User: The target is DUF7253 domain-containing protein.
Target sequence: MARFYGIVGFGNTVEVRPGVMEDVIVEKPYYGDVLRPARSFEQGEKVISDVTASNRISVVADDYANENVFAIRFVEWKGVLWSVSNVEEQRPRLIFRLGEVYNGPRAPAPDSGDE
Starting antibody Fv, heavy and light chains: VH: EVKLHQSGAELVNPGASVKISCKAPGYLSASYWTEWVKQRPGHGLEWIGEIDMGTGEANYNEKFKDKATFTADTSSNTAYMQLSSLTSDDSAVYYCAKMIFQYWGQGTTVTVSS VL: DIELTQSPSSMYASLGERVTITCKASQDIYRLLNWFQQKPGKSPKTLIYHASWLKDGVPSRFSGSGSGQDYSLIISSLEFEDMGIYYCLQLDDDVLTFGGGTKLELK

The two are predicted to dock like this:
């Protein structure tokens, strides 16, 4: 039983120069529930070979999340960023399946405007 | 702006129980957590606990586990908090809130007479 | 439980002043901190969530900052309607705790 409240990261990889790709990341906070771990069903072929984090996070989606569902990269949970391996829509919720620890790019912090 | 509707003020005797309701609009579906908060006069805010409206699962602040009991009626989008064995220390304004405190009720004043 | 210490407990400020209210947590709370305003006789109202995200409809003169254990609510130019009591709340732990409050009064 757990309440969820944390950052969800949305990203697009864009070509900023010929052959040079960068991620543009938008981060927004969401709330919902941490669902009990599901029994993982395969990635790729047919067999689950890893015990990766299989926790599912259900969030209450806003217009932004619904419009950018395919851009979701990570979910923050307990100070750790987790990659999102799958997204399922169950209105008004989006359900994220967590994968490995996310080590990719992040958006600038919103409070950095004081410099 | 208040979006949740709580039941009215209560004047009760020591040792009695009271049940406070908190009705949410339908767009704040019953599968969301409802939070409960206590505010005594001249004191700050104190978290009592929360209930998942969809499952009935509740988390209580240890300080209130023998004082408060949460229930939910998903068909009416209404959460309830029952306070038992009331003493003067229970005289306070009680709030409900949803969506991690983005929406609050108007408050219910409970006064425990001597 | 995670303790939140707000400072100051009360203050007076003039219209147009920049006001800063701080909230210090007893441990890292990973920016899981909300700010609320409560006017006399009214319910609390959320201003900021997740340390720095302004809730829709809240004037842009309000802002939040911080990370780790140290967080601030900033009012860039105080207006008359900003009088009230301000609270922080941490949401990192299973047990939620509020700061003690900061009463803001206009001169």
């Amino acid at each position: 039983m757990a309440r969820f409240y944390g950052i969800v990261g949305f990203g697009n990889t864009v070509e900023v120069r010929p052959g040079v790709m960068e991620d543009v990341i938008v981060e927004k906070p969401y709330y919902g529930d941490v669902l009990r771990p599901a029994r993982s069903f395969e990635q790729g072929e047919k067999v689950i070979s890893d015990v990766t984090a299989s926790n599912r996070i259900s969030v209450v989606a806003d217009d932004y999340a619904n419009e950018n569902v395919f851009a979701i990269r990570f979910v923050e949970w307990k100070g750790v960023l987790w990659s999102v391996s799958n997204v399922e829509e169950q209105r008004p919720r989006l359900i994220f399946r967590l994968g490995e620890v996310y080590n990719g790019p992040r958006a600038p912090a919103p409070d950095s405007g004081d410099e | 702006e208040v979006k949740l509707h709580q039941s009215g003020a209560e004047l009760v005797n020591p040792g009695a129980s009271v049940k406070i309701s908190c009705k949410a609009p339908g767009y704040l579906s019953a599968s969301y957590w409802t939070e409960w908060v206590k505010q005594r006069p001249g004191h700050g805010l104190e978290w009592i606990g929360e209930i998942d409206m969809g499952t009935g699962e509740a988390n209580y602040n240890e300080k209130f586990k023998d004082k408060a009991t949460f229930t939910a009626d998903t068909s009416s989008n209404t959460a309830y908090m029952q306070l038992s064995s009331l003493t003067s220390d229970d005289s306070a304004v009680y709030y409900c809130a949803k969506m991690i405190f983005q929406y609050w009720g108007q408050g219910t004043t409970v006064t425990v007479s001597s | 439980d995670i303790e939140l210490t707000q400072s100051p407990s009360s203050m007076y400020a003039s219209l147009g002043e920049r006001v800063t209210i701080t909230c210090k947590a007893s441990q890292d709370i990973y920016r899981l901190l909300n700010w609320f305003q409560q006017k006399p006789g009214k319910s609390p109202k959320t201003l900021i969530y997740h340390a720095s995200w302004l809730k829709d409809g809240v004037p842009s003169r309000f802002s939040g900052s911080g990370s780790g254990q140290d967080y601030s609510l900033i009012i860039s130019s105080l207006e008359f309607e900003d009088m009230g009591i301000y609270y922080c709340l941490q949401l990192d732990d299973d047990v939620l705790t509020f700061g003690g409050g900061t009463k803001l009064e206009l001169k």
Everything said here about structure and binding is computed from predicted complexes and how their interfaces score, not measured. Numbering simply runs along each chain. The first candidate joins heavy M99V + light R31K + light W53Q. In the start, heavy M99 (CDR-H3) packs against target Y31 and V60, light R31 (CDR-L1) forms a salt bridge with target D111, and light W53 (CDR-L2) lies over target E27, K28, P29 and P110. What happens?

Reply: Predicted binding is much weaker, so the start remains the best design so far. The model no longer settles on a trustworthy arrangement, which leaves no new contacts to read. One plausible factor is that glutamine, being polar, replaces tryptophan's broad greasy surface over P29 and P110, but the three mutations can't be separated.

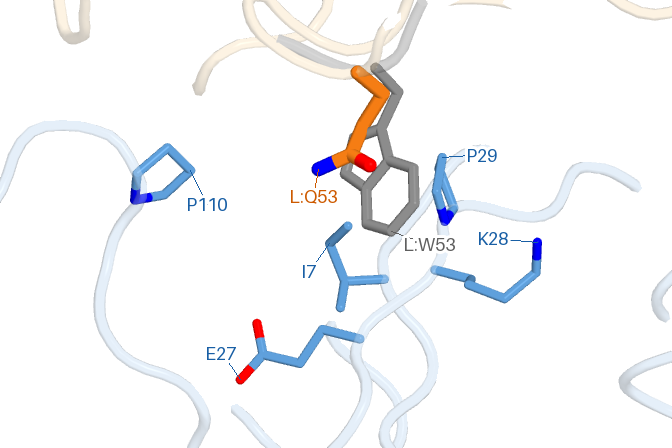
Light W53Q in close-up, with the old side chain gray, the new one orange and target residues I7, E27, K28, P29 and P110 blue. These views use one predicted model apiece and draw its polar contacts as dashes; the text follows the consensus of the predictions, so the two can differ.

User: Now three light-chain mutations on the start: Y30H + W53F + D92F. Y30 (CDR-L1) rests on target G79, W53 is as described, and D92 (CDR-L3) hydrogen-bonds to target K78 through its backbone.

Reply: This candidate is predicted to strengthen binding and becomes the best design so far. H30 still rests on G79. F53 keeps E27, K28 and P29 and adds I7, while giving up P110. F92 makes only slight contact with K78 and G79. Phenylalanine may suit position 53 because it is smaller than tryptophan yet still aromatic and greasy, though the gain belongs to the trio.

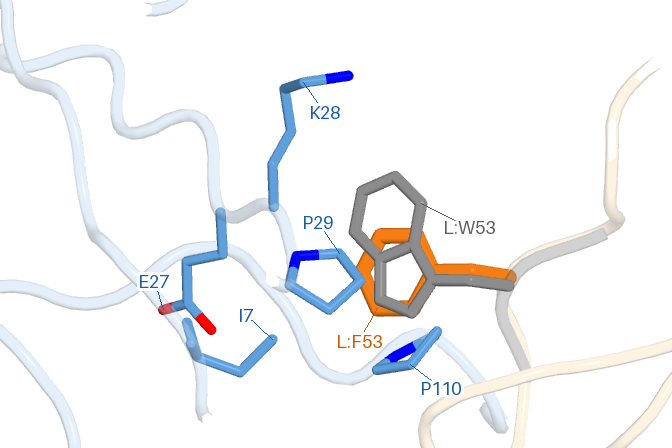
Light W53F beside target residues I7, E27, K28, P29 and P110.

User: Heavy Q102W + light H30Y. Heavy Q102, in CDR-H3, just grazes target Y31, and light H30 sits on target G79. What does the prediction say?

Reply: Predicted binding is reduced, and the best design so far is kept. W102 still only grazes Y31, and Y30 sits on G79 as histidine did. The losses are elsewhere: heavy E50 no longer packs on target R3, nor heavy I100 on target Y5. The bulk of tryptophan may disturb its neighbours without earning a contact of its own.

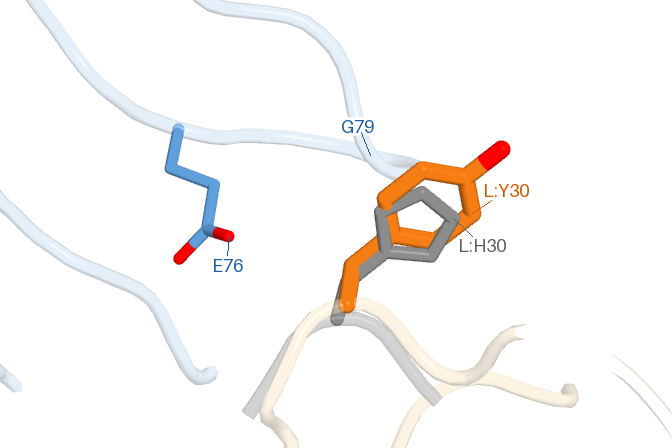
Light H30Y beside target residues E76 and G79.

User: Consider heavy E57D + light D94E. The side chain of heavy E57 (CDR-H2) hydrogen-bonds to the backbone of target M1, while light D94 (CDR-L3) uses its own backbone to hydrogen-bond target R3.

Reply: Predicted binding is essentially unchanged, so neither mutation is carried forward. D57 now makes only slight contact with M1, as might be expected of a shorter acid. E94 keeps the bond to R3, which comes from the backbone. Heavy W33 gains packing on M1 and heavy Q102 on Y31, which may make up for the loss.

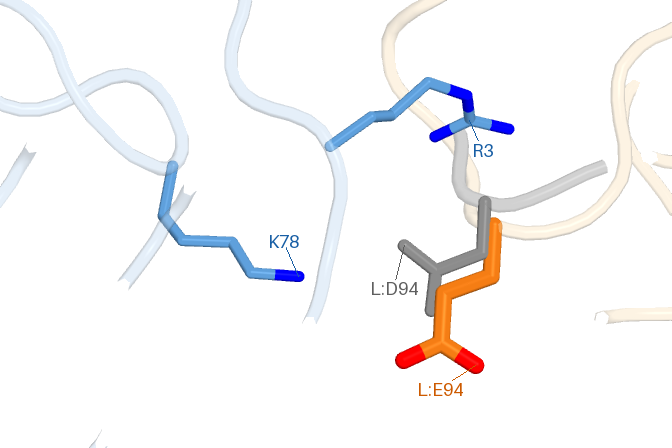
Light D94E beside target residues R3 and K78.

User: Heavy I100F + light F53H. Heavy I100, in CDR-H3, packs on target R3, Y5 and Y31; light F53 covers I7, E27, K28 and P29.

Reply: The pair is predicted to weaken binding, and the best design so far stays. F100 holds all of isoleucine's contacts and adds target F4, so its contacts don't account for the drop. H53 keeps only P29. Histidine is more polar than phenylalanine, which may be a poorer match for this greasy patch.

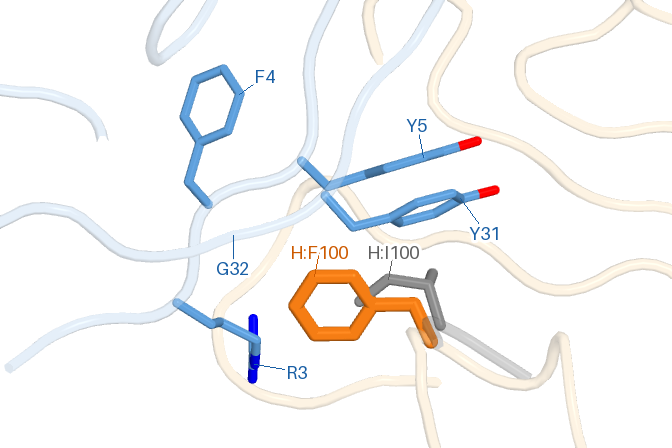
Heavy I100F beside target residues R3, F4, Y5, Y31 and G32.

User: Two heavy-chain mutations, Y32F + M99F. Y32 (CDR-H1) packs on target D33 and R93, and M99 packs on Y31. Does more phenylalanine matter?

Reply: Hardly: predicted binding comes out about level, and the best design so far is retained. F32 shifts its packing to Y31 and G32, while F99 stays on Y31. One greasy contact seems to have been traded for another.

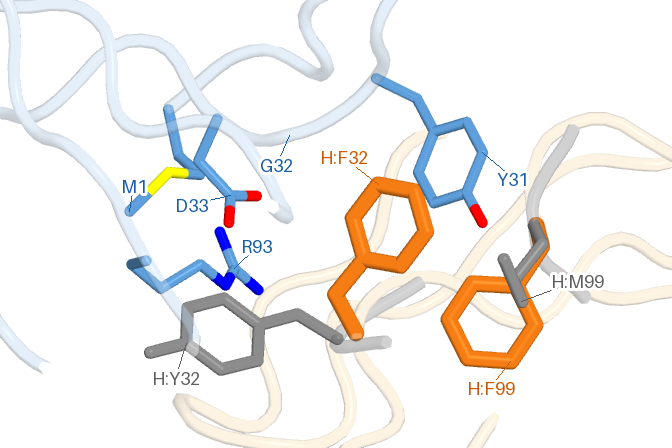
Heavy Y32F and M99F beside target residues M1, Y31, G32, D33 and R93.

User: Light R31F + F53M. R31 packs on target P110 and pairs with the opposite charge of D111; F53 still covers I7, E27, K28 and P29.

Reply: Predicted binding is weaker, so both mutations are dropped. F31 finds no lasting partner on the target, and M53 keeps I7 and P29 only. Light H50 also loses its backbone hydrogen bond to Y5 and its packing there, although heavy Q102 gains a hydrogen bond and packing with Y31. Phenylalanine has no charge with which to hold D111, which may be part of the cost.

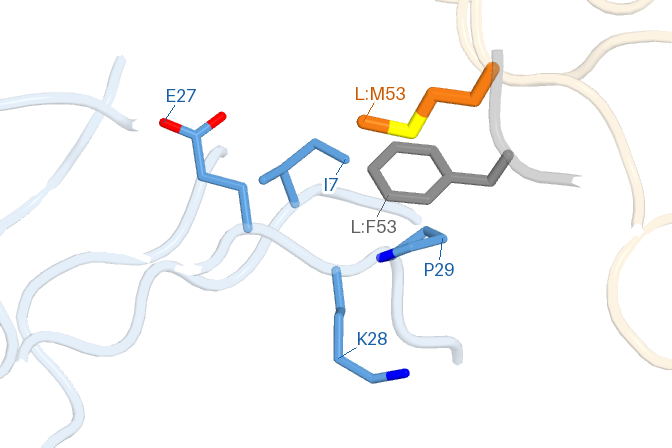
Light F53M beside target residues I7, E27, K28 and P29.

User: Heavy A30L + light L96F. Heavy A30 (CDR-H1) packs on target P92, and its backbone hydrogen-bonds to R93. Light L96 (CDR-L3) packs on R3.

Reply: This candidate is predicted to diminish binding and is not carried forward. L30 packs on V60 and P92 but loses the backbone bond to R93; F96 remains on R3. Three other heavy-chain contacts also go: W33 with A2, E57 with the M1 backbone, and I100 with R3. Larger side chains may force small shifts here, but the two mutations can't be told apart.

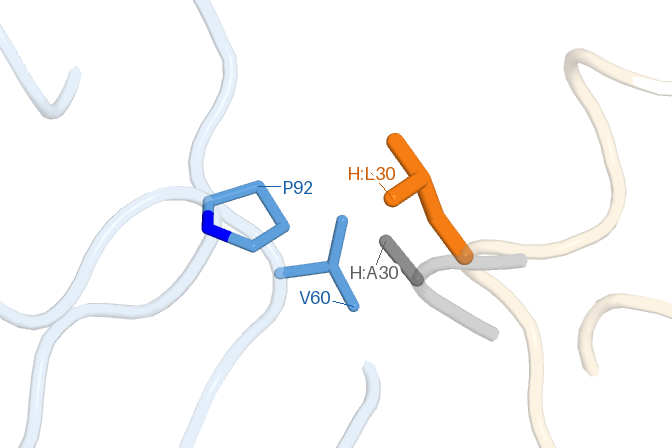
Heavy A30L beside target residues V60 and P92.

User: Heavy Y32R + Q102L puts a positive charge where Y32 packs on D33 and R93, and a greasy side chain where Q102 grazes Y31. What is the result?

Reply: Predicted binding is unchanged, or close to it, and the best design so far stands. R32 packs on D33 and forms a salt bridge with it, while L102 grazes Y31 as before. Heavy W33 gains M1, but heavy E50 loses its packing on R3. The new charge pair may simply be offset by what is lost around it.

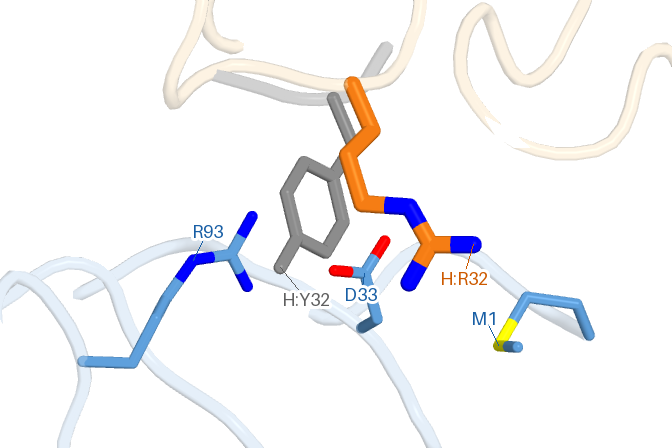
Heavy Y32R beside target residues M1, D33 and R93.

User: Next, heavy E35S + light F53D. Heavy E35 (CDR-H1) forms a salt bridge with target R3, and light F53 has the same four partners as before.

Reply: Predicted binding is reduced, and the best design so far is unaltered. S35 has no lasting target contact, and D53 just brushes P29. Light H50 loses its contacts with Y5 and its hydrogen bond to E76. Serine has no charge to pair with R3 and aspartate offers little greasy surface, so either mutation could contribute.

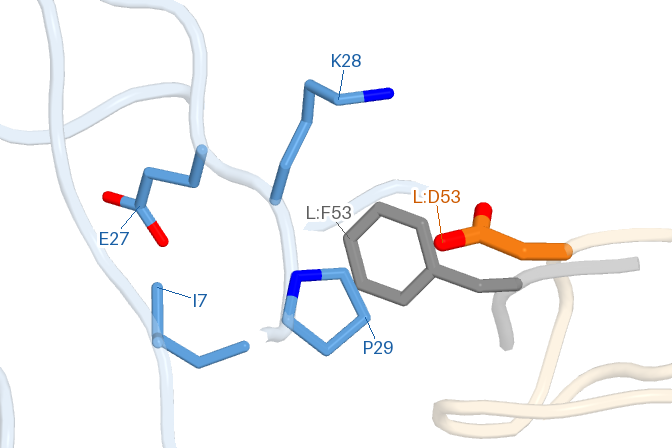
Light F53D beside target residues I7, E27, K28 and P29.

User: Heavy D52H + M99N. D52 (CDR-H2) sits near target D33, one negative charge by another, and M99 packs on Y31.

Reply: The pair is predicted to boost binding and becomes the best design so far. H52 hydrogen-bonds to D33 and packs on M1; N99 hydrogen-bonds to Y31 while still packing on it. Removing the clash of like charges at D33 is a likely help, though N99 arrived at the same time and may share the credit.

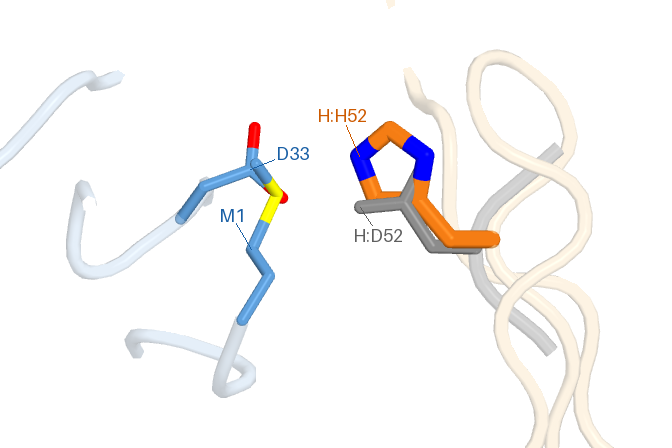
Heavy D52H beside target residues M1 and D33.

User: On that design, light F53E + D94Q. F53 now packs on I7 and P29, and the backbone of D94 hydrogen-bonds to R3.

Reply: Predicted binding falls sharply, and the best design so far is kept. The model can't place this candidate with confidence, so its contacts can't be read. A charged glutamate is a doubtful replacement for phenylalanine against I7 and P29, but D94Q may also play a part.

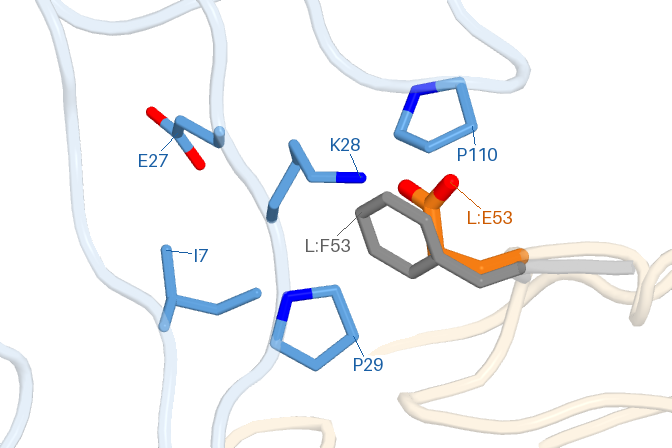
Light F53E, laid onto the earlier design's pose, beside target residues I7, E27, K28, P29 and P110.

User: Heavy Y32L + Q102L. Y32 packs on target R93, and Q102 grazes Y31. Two leucines, then?

Reply: Predicted binding is improved, and this candidate becomes the best design so far. The contacts don't explain why: L32 only skims D33 and R93, L102 still grazes Y31, and heavy I100 even loses its packing on R3. The gain belongs to the pair.

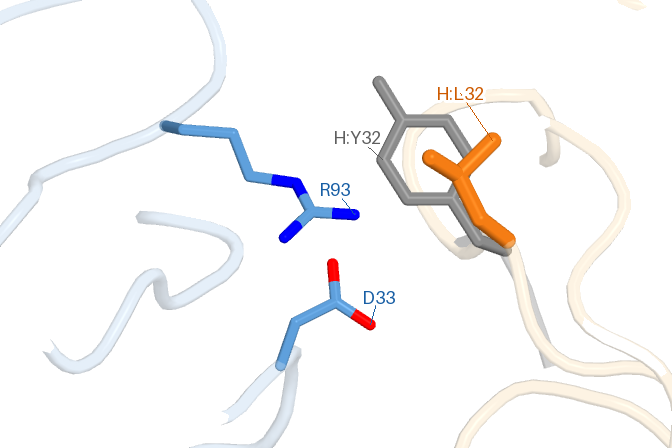
Heavy Y32L beside target residues D33 and R93.

User: Heavy S31Y + I100Q. S31 (CDR-H1) lightly touches target Y31, V60 and R93, while I100 packs on Y5 and Y31.

Reply: This candidate is predicted to weaken binding severely, so the best design so far remains. No dependable arrangement emerges to show new contacts. Glutamine is more polar than isoleucine and may suit the packing against Y5 and Y31 less well, but the larger Y31 on the heavy chain could be just as much to blame.

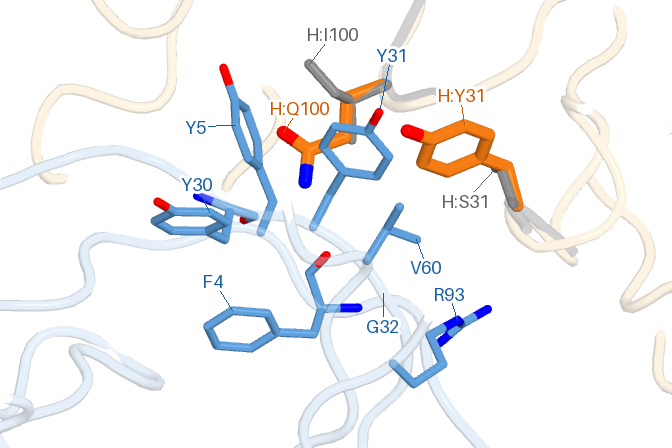
Heavy S31Y and I100Q, laid onto the earlier design's pose, beside target residues F4, Y5, Y30, Y31, G32, V60 and R93.

User: Heavy S31Q + light R31F + light H50I. Heavy S31 has the same light contacts, light R31 packs on P110, and light H50 (CDR-L2) packs on Y5, I7 and P29 with a backbone hydrogen bond to Y5.

Reply: Predicted binding is far weaker, and none of the three is carried forward. Again the model finds no pose it can trust, so there are no contacts to say which mutation does the damage.

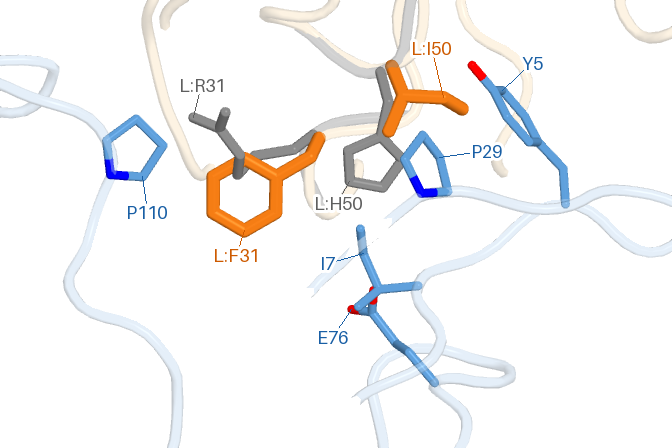
Light R31F and H50I, laid onto the earlier design's pose, beside target residues Y5, I7, P29, E76 and P110.

User: Heavy L32D + light L91V. Heavy L32 skims D33 and R93; light L91 (CDR-L3) packs on Y5.

Reply: Predicted binding is greatly reduced, and the best design so far holds. D32 pairs with R93 but also brings a negative charge close to D33, and that repulsion may matter. V91 stays on Y5. Heavy E50 and I100 gain packing on R3, and light H50 gains a hydrogen bond to E76, but I100 loses Y31 and light N34 loses its hydrogen bond to Y5.

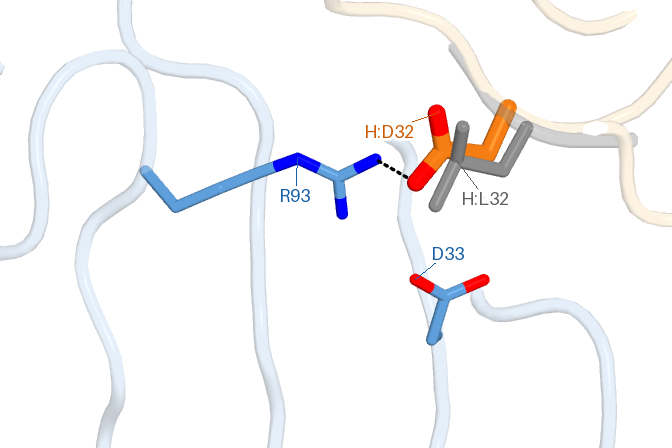
Heavy L32D beside target residues D33 and R93.

User: Heavy N99Q + light L32A + light F92H. Heavy N99 hydrogen-bonds to and packs on Y31, light L32 (CDR-L1) packs on Y5, and light F92 packs on K78.

Reply: Predicted binding is about the same, so the best design so far is left alone. Q99 keeps both contacts with Y31, as its matching amide group might allow. A32 still packs on Y5, while H92 has no lasting target contact.

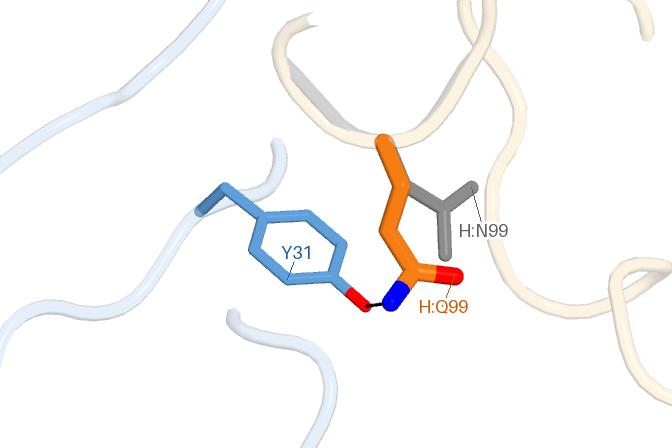
Heavy N99Q beside target residue Y31.

User: Which design is best overall, and what does this target want from a binder?

Reply: The best is the candidate with heavy Y32L + Q102L, which also carries heavy D52H + M99N and light Y30H + W53F + D92F. Its predicted binding is far stronger than the start's.
Final sequence, heavy and light chains: VH: EVKLHQSGAELVNPGASVKISCKAPGYLSASLWTEWVKQRPGHGLEWIGEIHMGTGEANYNEKFKDKATFTADTSSNTAYMQLSSLTSDDSAVYYCAKNIFLYWGQGTTVTVSS VL: DIELTQSPSSMYASLGERVTITCKASQDIHRLLNWFQQKPGKSPKTLIYHASFLKDGVPSRFSGSGSGQDYSLIISSLEFEDMGIYYCLQLFDDVLTFGGGTKLELK

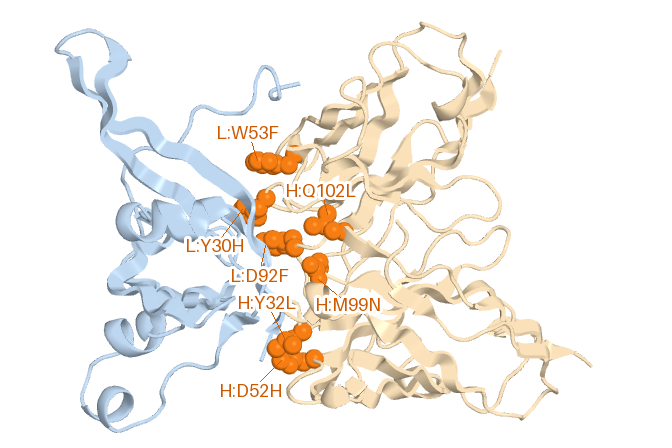
The whole final complex, with the target pale blue, the binder pale orange and the side chains that differ from the start as orange spheres.

On the heavy chain, the predictions favor acids facing target R3: E35 and E50 both form salt bridges with it, and E35S appears only in a weaker pair. Near target D33 they favor H52, which can hydrogen-bond, and warn against more negative charge, as the L32D pair suggests. Position 32 is otherwise tolerant: phenylalanine and arginine did no better than tyrosine, and leucine came with a gain shared with Q102L. At 99, asparagine or glutamine can both bond to and pack on target Y31. Isoleucine is favored at 100, since phenylalanine and glutamine came only in weaker candidates. S31 is best left small.

On the light chain, F53 is the clearest preference. Histidine, methionine, aspartate and glutamate all came in weaker candidates, so a greasy aromatic ring looks best against P29, though each had a partner mutation. Keep H50 on target Y5, I7 and P29, and R31 near P110; their replacements appear only in losing combinations. L91 and L96 supply packing on Y5 and R3, while position 32 seems to accept a smaller greasy residue.

Above all, avoid polar or charged replacements in the greasy contacts, acids beside D33, and added bulk that brings no new contact. Most mutations were tested together, so these remain leanings of the predictions, not proven rules.